The target was a bacterial carboxypeptidase regulatory-like domain-containing protein.

Target sequence: MERLITLICIVSLLFSCEKGTGTFVIKGKISDQTFQTGLEGAVISIYKVPIGTSDELFVESLTLPANGTYEFSVPREKMERYILRVDKPLYFPIEKNLYYSELSIEKDNLCDLGTKAMSWAKIHFKNNNPVPMDHFRYIKQEGLAACLSCCPSTTQNFYGSLDTTFYCVNNGNTTYSIYYWEMNTNNSGLKTTNTTAFDTTLIEVIY

Starting minibinder sequence: NSEKVRKMLEQLMKNAKTPEEKAAVKRQEKMFEKIEKMYKDGIITPGMYEMFLKQLIRMLESLGAEMKQ

Computed backbone of the complex, before any changes:
């Protein structure tokens, strides 16, 4: 009887040690904020970053359904952080750090994220009758700022002859506008467009 | 990374067994062609191009894993 009670206690302690490792349940919804849906067809991935390293170790991935919901069950490991990445071409990438101290084995770790489709403003400036003293300026009034390939938000200057085309990334199906003015003239104006998701939309100033 | 994407698409199409799987691979092929054209046309920067290729690689890896199930 005492030996059987002792064996039962030992087995119970072994199961308790296994419970100490635990599992992180990480779940939520990834939204398509351009079309107001789940981000269907994107791949969501989770990585782990060991303490004291810059290594990102792949754990698991899945393809998002139409409602954008996901769930990962990963063994608890003492890491500096976990990383969620969401990948869908022509959408702004998502990367979310989940620091180990913020995760719980006692409850689900809820993480709802969202992103937007990309679009581009196609900017075309042309000086029809250039002379060397011509001075054309523009500034972005509305449009995506502070991103990897964003066009500058500061006043831009062009002198003399100009016939140029360049592309500025924007949120899909949103406004892009510029204010332009030609120095020493009354030529100025606002040009506004809505940049269609996944596409380029022309803004042209011929002066 | 563009050559890696091409090789992965070829392998996935060779391994695709159902019309649904072949259609899924074809959708990824069309997206790759669009990204390449955008880069060639100067619409996206070299940095954005590399970012899109990495995203596509991860998506193709996920598709390959699903097809093996």
């Amino acid at each position: 009887m005492e030996r059987l009670i002792t064996l039962i206690c030992i087995v119970s302690l072994l199961f308790s040690c296994e419970k100490g490792t635990g599992t992180f349940v990480i779940k939520g919804k990834i939204s398509d904020q351009t079309f107001q849906t789940g981000l269907e067809g994107a791949v969501i991935s989770i990585y782990k970053v060991p303490i004291g390293t810059s290594d990102e170790l792949f754990v698991e991935s899945l393809t998002l359904p139409a409602n954008g919901t996901y769930e990962f069950s990963v063994p608890r490991e003492k890491m500096e952080r976990y990383i969620l990445r969401v990948d869908k071409p022509l959408y702004f990438p998502i990367e979310k750090n989940l620091y180990y101290s913020e995760l719980s084995i006692e409850k689900d770790n809820l993480c709802d994220l969202g992103t937007k489709a990309m679009s581009w403003a196609k900017i075309h400036f042309k000086n029809n009758n250039p002379v060397p003293m011509d001075h054309f300026r523009y500034i972005k009034q509305e449009g995506l700022a502070a991103c990897l390939s964003c066009c500058p938000s500061t006043t831009q200057n062009f002198y003399g002859s100009l016939d140029t085309t360049f592309y500025c990334v924007n949120n899909g199906n949103t406004t892009y506008s510029i204010y332009y003015w030609e120095m020493n003239t009354n030529n100025s104006g606002l040009k506004t467009t809505n940049t269609t998701a996944f596409d380029t939309t022309l803004i042209e100033v011929i002066y | 990374n563009s050559e890696k994407v091409r090789k992965m698409l070829e392998q996935l199409m060779k391994n695709a067994k159902t019309p649904e799987e072949k259609a899924a691979v074809k959708r990824q092929e069309k997206m790759f062609e669009k990204i390449e054209k955008m880069y060639k046309d100067g619409i996206i920067t070299p940095g954005m191009y590399e970012m899109f290729l990495k995203q596509l690689i991860r998506m193709l890896e996920s598709l390959g894993a699903e097809m093996k199930q």

All structures and binding effects described here were predicted by computation, and none was measured.

The binder mutant p.Ile35Thr/p.Met48Arg ranked far worse than the starting design. Met48, in helix 3, had rested against the target's Met118, Trp120, Ser149 and Val169. Arginine kept Met118 and hydrogen-bonded to Ser149 but lost the other contacts, suggesting that this largely nonpolar patch accommodated a charge poorly. Position 35 only grazed the target with either residue.

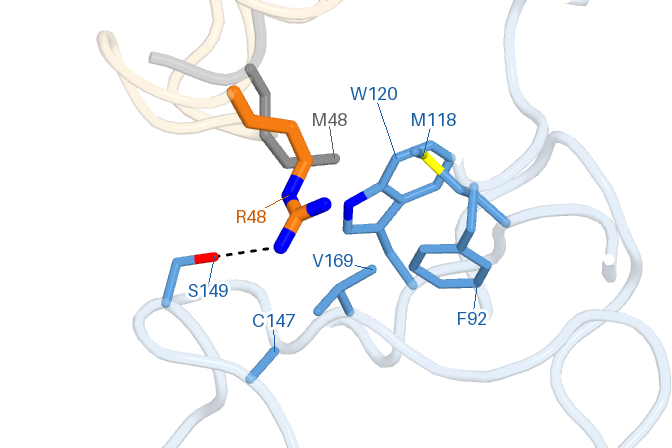
Position 48 in p.Met48Arg beside target Met118, Trp120, Ser149 and Val169, with the old side chain gray, the new one orange and target residues blue. Here and below, any dashes link polar atoms that lie close in one sampled model; a bond that most other predictions lack is treated as absent in the text.

With p.Phe52Leu/p.Glu61Val, the modelled interface improved, and this became the best design so far. Leu52 retained target Met118 but gave up the phenylalanine's contacts with Pro89 and Leu90. Meanwhile, binder Gln55 gained a hydrogen bond to the backbone of target Tyr91, and binder Met59 reached target Lys88. The smaller side chain may have let helix 3 settle differently. Position 61 made no lasting contact either way, although its contribution was not isolated.

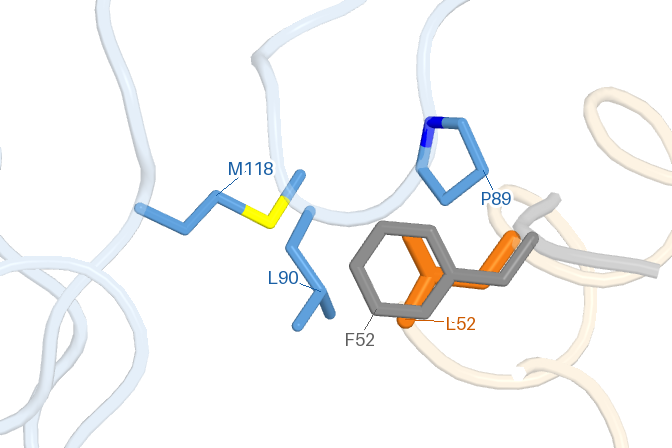
The p.Phe52Leu substitution with target Pro89, Leu90 and Met118.

The mutant p.Leu52Tyr/p.Glu66Gln was predicted to bind worse than the best design so far. Tyr52 added contact with target Leu90, and Gln66 hydrogen-bonded to target Thr63. However, binder Gln55 lost its bond to target Tyr91, and binder Arg58 no longer lay against target Asp87. As with phenylalanine, a ring at position 52 may have hindered the fit further along the helix.

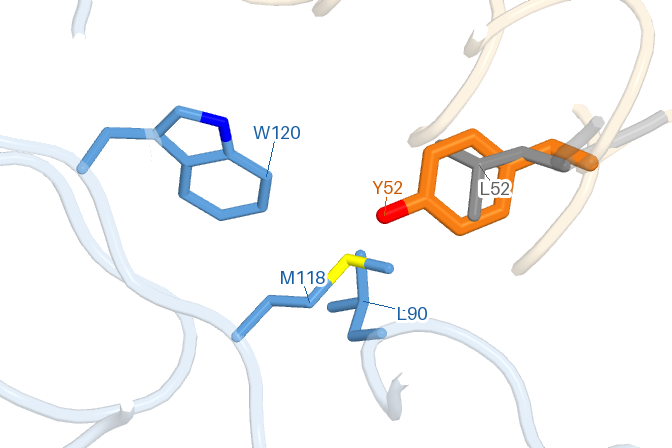
The p.Leu52Tyr substitution with target Leu90, Met118 and Trp120.

The modelled interface deteriorated sharply with p.Ile44Trp/p.Met59Leu. In the binder's loop, Ile44 had contacted target Trp120, while tryptophan also reached Leu90 and Met118. Binder Met31 and Met38 both lost target Leu90, so the bulky ring may have displaced helix 2. Leu59 kept target Val43, Asp87 and Pro89 but lost Lys88.

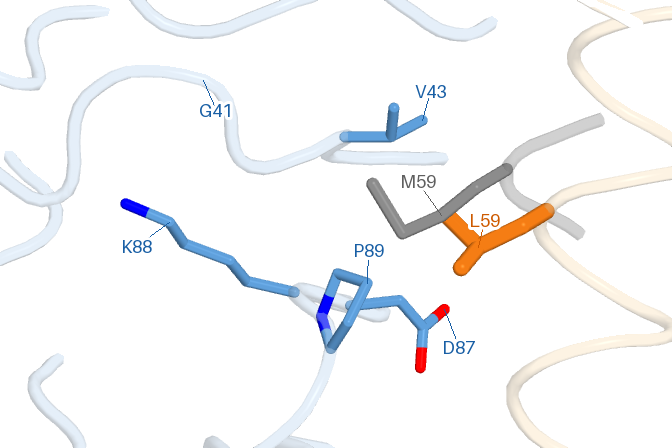
The p.Met59Leu substitution with target Val43, Asp87, Lys88 and Pro89.

For p.Met38Trp/p.Gln55Tyr, the ranking was far worse, and no reliable binding arrangement emerged. Met38 had lain against target Leu90 and Trp120, and Gln55 had hydrogen-bonded to the target backbone at Lys88 and Tyr91. Either new ring could have been too large for its site.

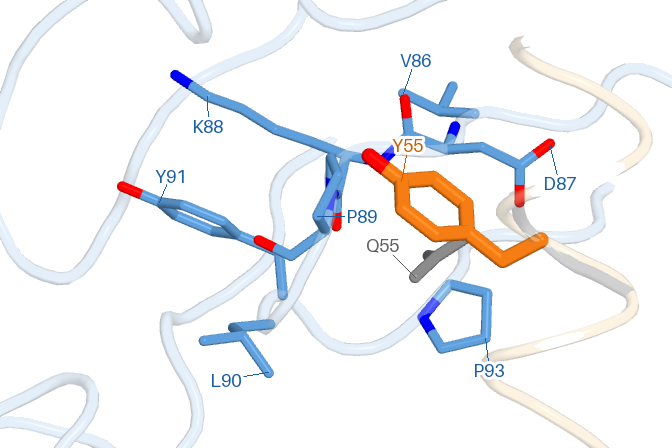
The p.Gln55Tyr substitution, overlaid on the earlier design's pose, with target residues Val86 to Tyr91 and Pro93.

The mutant p.Lys34Arg/p.Met59Thr ranked about the same and was not adopted. Arg34 reproduced the lysine's contact with target Leu90 and its hydrogen bond to the Phe198 backbone. Thr59 kept only target Val43, losing Asp87, Lys88 and Pro89. The methionine's full reach therefore appeared dispensable, at least alongside Arg34.

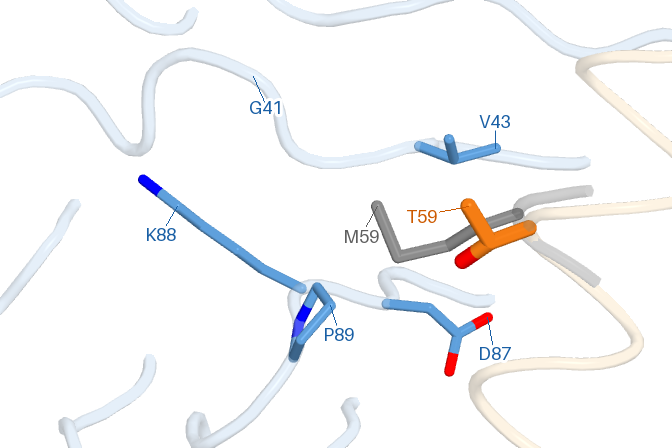
The p.Met59Thr substitution with target Val43, Asp87, Lys88 and Pro89.

Predicted binding was far worse for p.Ile43Arg/p.Arg58Leu, whose position on the target could not be modelled with confidence. Ile43 had sat against target Trp120, Tyr167 and Thr200, and Arg58 had formed a salt bridge with target Asp87, despite the nearby positive charge of Arg85. Placing a charge against an aromatic surface and removing an ion pair were both plausible causes.

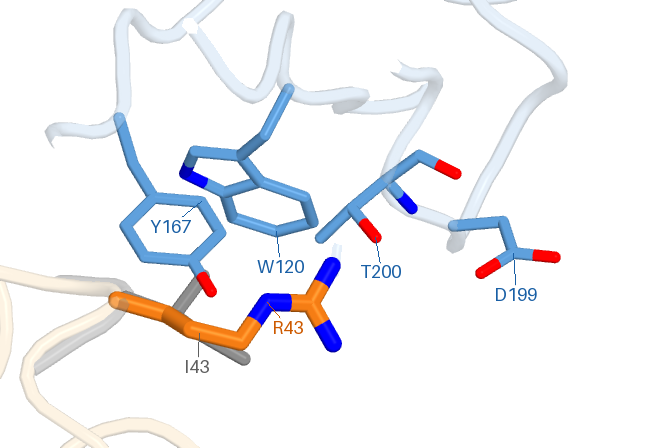
The p.Ile43Arg substitution, overlaid on the earlier design's pose, with target Trp120, Tyr167 and Thr200.

The mutant p.Gln55Ile/p.Glu66Lys ranked better and became the best design so far. Ile55 exchanged the glutamine's hydrogen bonds for close contact with target Asp87, Lys88, Pro89 and Pro93, suggesting that a compact hydrophobic side chain suited this proline-rich stretch. Binder Leu52 gained target Leu90, while binder Thr45 lost its hydrogen bond to target Ser149. Lys66 made no persistent contact in this model, but its charge reversal may also have contributed.

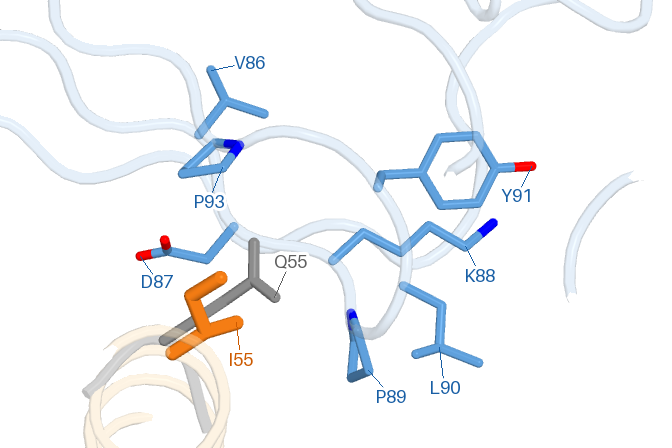
The p.Gln55Ile substitution with target Asp87, Lys88, Pro89, Tyr91 and Pro93.

With p.Met38Tyr/p.Arg58Tyr, the design ranked far worse, and its placement on the target was uncertain. The substitutions replaced the flexible methionine beside target Trp120 with a ring and removed the arginine paired with target Asp87. Each echoed an earlier unfavorable mutant, though neither was tested alone.

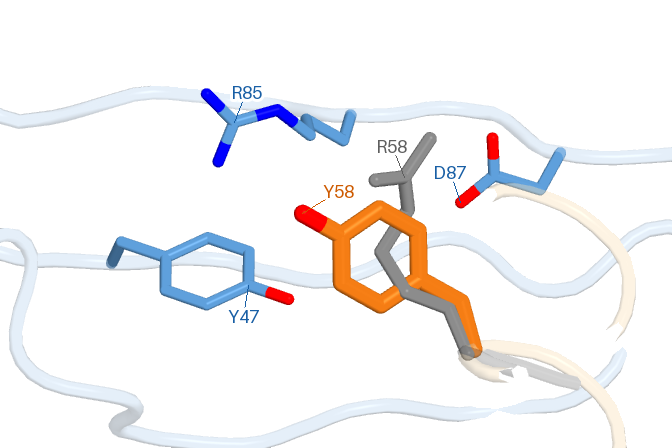
The p.Arg58Tyr substitution, overlaid on the earlier design's pose, with target Tyr47, Arg85 and Asp87.

The mutant p.Ile44Leu/p.Met48Ile was predicted to bind better and was carried forward as the best design so far. Leu44 preserved the contact with target Trp120. Ile48 kept target Val169 and touched Ser149 in place of Met118. Both positions stayed aliphatic, so a subtly better shape fit may have been responsible, but the contacts alone did not explain the gain.

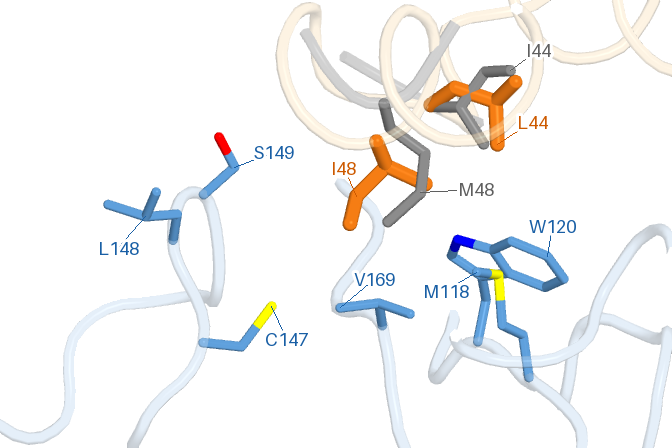
The p.Ile44Leu and p.Met48Ile substitutions with target Met118, Trp120, Ser149 and Val169.

A large deterioration of the modelled interface followed p.Met31Leu/p.Met59Ala. Leu31 kept target Pro89 but lost Leu90. Ala59 lost all steady contact with the target, and binder Ser62 lost its hydrogen bond to target Ser61. Since threonine had been tolerated at position 59, the cost may have come from losing target Val43 as well, from the change at position 31, or from both.

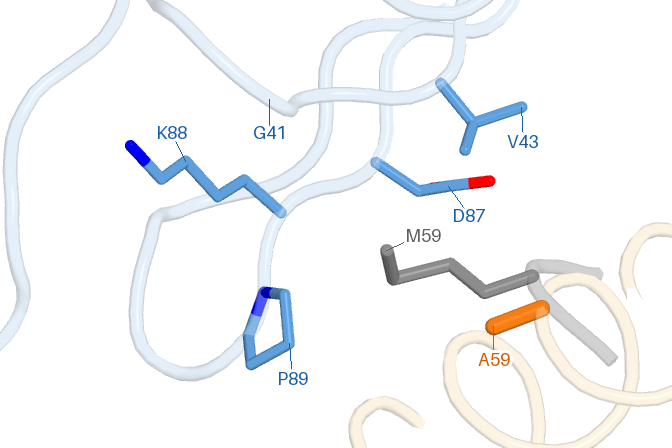
The p.Met59Ala substitution with target Val43, Asp87, Lys88 and Pro89.

The mutant p.Leu44Tyr/p.Thr45Lys ranked far worse. Tyr44 still touched target Trp120, Lys45 made fuller contact with target Ser149 than threonine had, and binder Ile55 gained target Pro89. These contacts did not account for the decline, although tryptophan at position 44 had also accompanied a poor result.

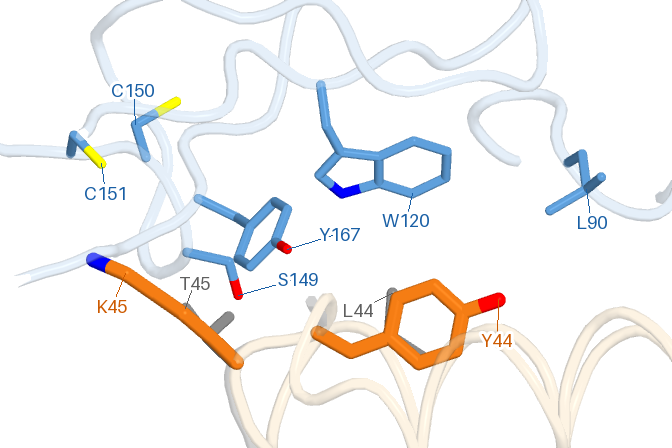
The p.Leu44Tyr and p.Thr45Lys substitutions with target Leu90, Trp120, Ser149 and Tyr167.

For p.Arg58Glu/p.Lys66Ser, binding was predicted to be far worse. Glu58 lost the salt bridge and only brushed target Tyr47 and Asp87, consistent with repulsion between the acidic side chains. Ser66 lacked the hydrogen bond to target Thr63 that Lys66 made in the best design so far. Binder Met59 also lost target Asp87 and binder Ser62 its bond to target Ser61, although binder Ile55 gained target Pro89.

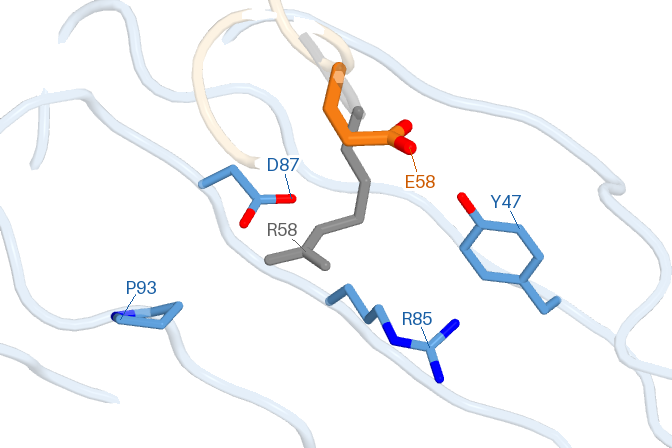
The p.Arg58Glu substitution with target Tyr47, Arg85 and Asp87.

The modelled interface deteriorated greatly with p.Ile43Phe/p.Leu44Ala. Phe43 retained target Trp120, Tyr167 and Thr200, and binder Met38 gained target Leu90, but Ala44 no longer reached Trp120. That lost hydrophobic contact was the most evident cause, though a poor fit of the phenylalanine could not be excluded.

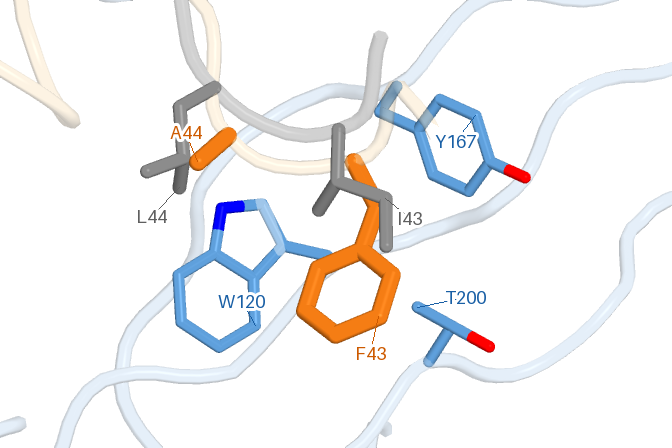
The p.Ile43Phe and p.Leu44Ala substitutions with target Trp120, Tyr167 and Thr200.

The mutant p.Gly47Gln/p.Ala65Gln left the ranking essentially unchanged and was not retained. Gln47 skimmed target Leu148 and Ser149, Gln65 skimmed target Phe58 and Ser61, and binder Ile55 gained target Pro89. Both substituted positions seemed peripheral, with room for a longer polar side chain but little to gain from it.

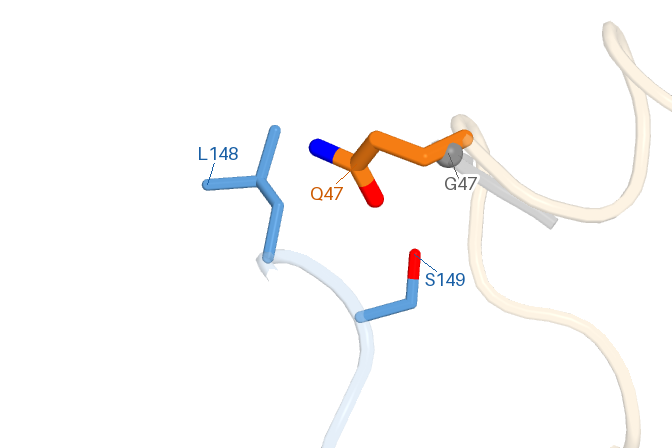
The p.Gly47Gln substitution with target Leu148 and Ser149.

The mutant p.Thr45Pro/p.Ser62Ala ranked far worse, and the binder shifted on the target. Pro45 moved against target Trp120 and Tyr167, which binder Ile43 lost. Binder Met38 traded target Trp120 for Leu90 and Phe198, and binder Ile35 gained target Pro89. Ala62 lost target Val43 and bonded to Ser61 through its backbone. Proline's restricted backbone may have reshaped the loop, although the loss of the serine hydroxyl could also have mattered.

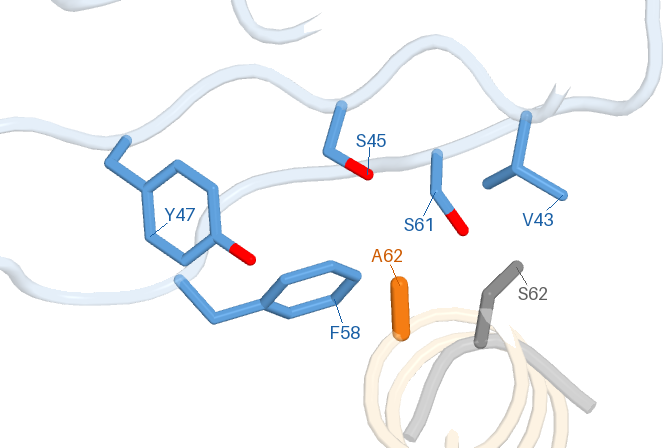
The p.Ser62Ala substitution with target Val43, Tyr47, Phe58 and Ser61.

The best design overall carried p.Ile44Leu/p.Met48Ile/p.Phe52Leu/p.Gln55Ile/p.Glu61Val/p.Glu66Lys. It ranked far better than the starting design, and its interface was predicted with confidence.

Final sequence: NSEKVRKMLEQLMKNAKTPEEKAAVKRQEKMFEKIEKMYKDGILTPGIYEMLLKILIRMLVSLGAKMKQ

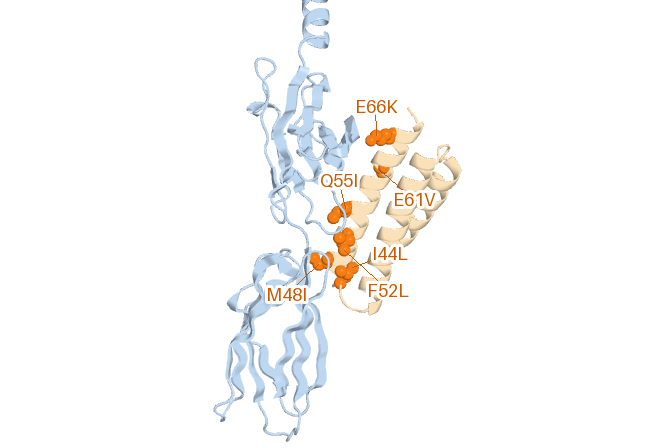
The final complex, with the target pale blue, the binder pale orange and the side chains that differ from the start as orange spheres.

The predictions favored medium-sized aliphatic side chains across the center of the interface, with the caveat that every substitution was tested in a pair. Binder Met38, Ile43 and Leu44 surrounded target Trp120, binder Ile48 met target Ser149 and Val169, and binder Leu52 met target Leu90 and Met118. Binder Met31, Lys34, Met51, Ile55 and Met59 covered the target stretch from Asp87 to Pro93. Arginine was favored at binder position 58, opposite target Asp87, while binder Ser62 and Lys66 supplied hydrogen bonds to target Ser61 and Thr63.

The models tolerated Arg34 with Thr59, and glutamine at the peripheral binder positions 47 and 65. They disfavored mutants with aromatic rings at binder positions 38, 43, 44, 52, 55 or 58, arginine at 43 or 48, alanine at 44, 59 or 62, lysine or proline at 45, or any tested replacement of Arg58.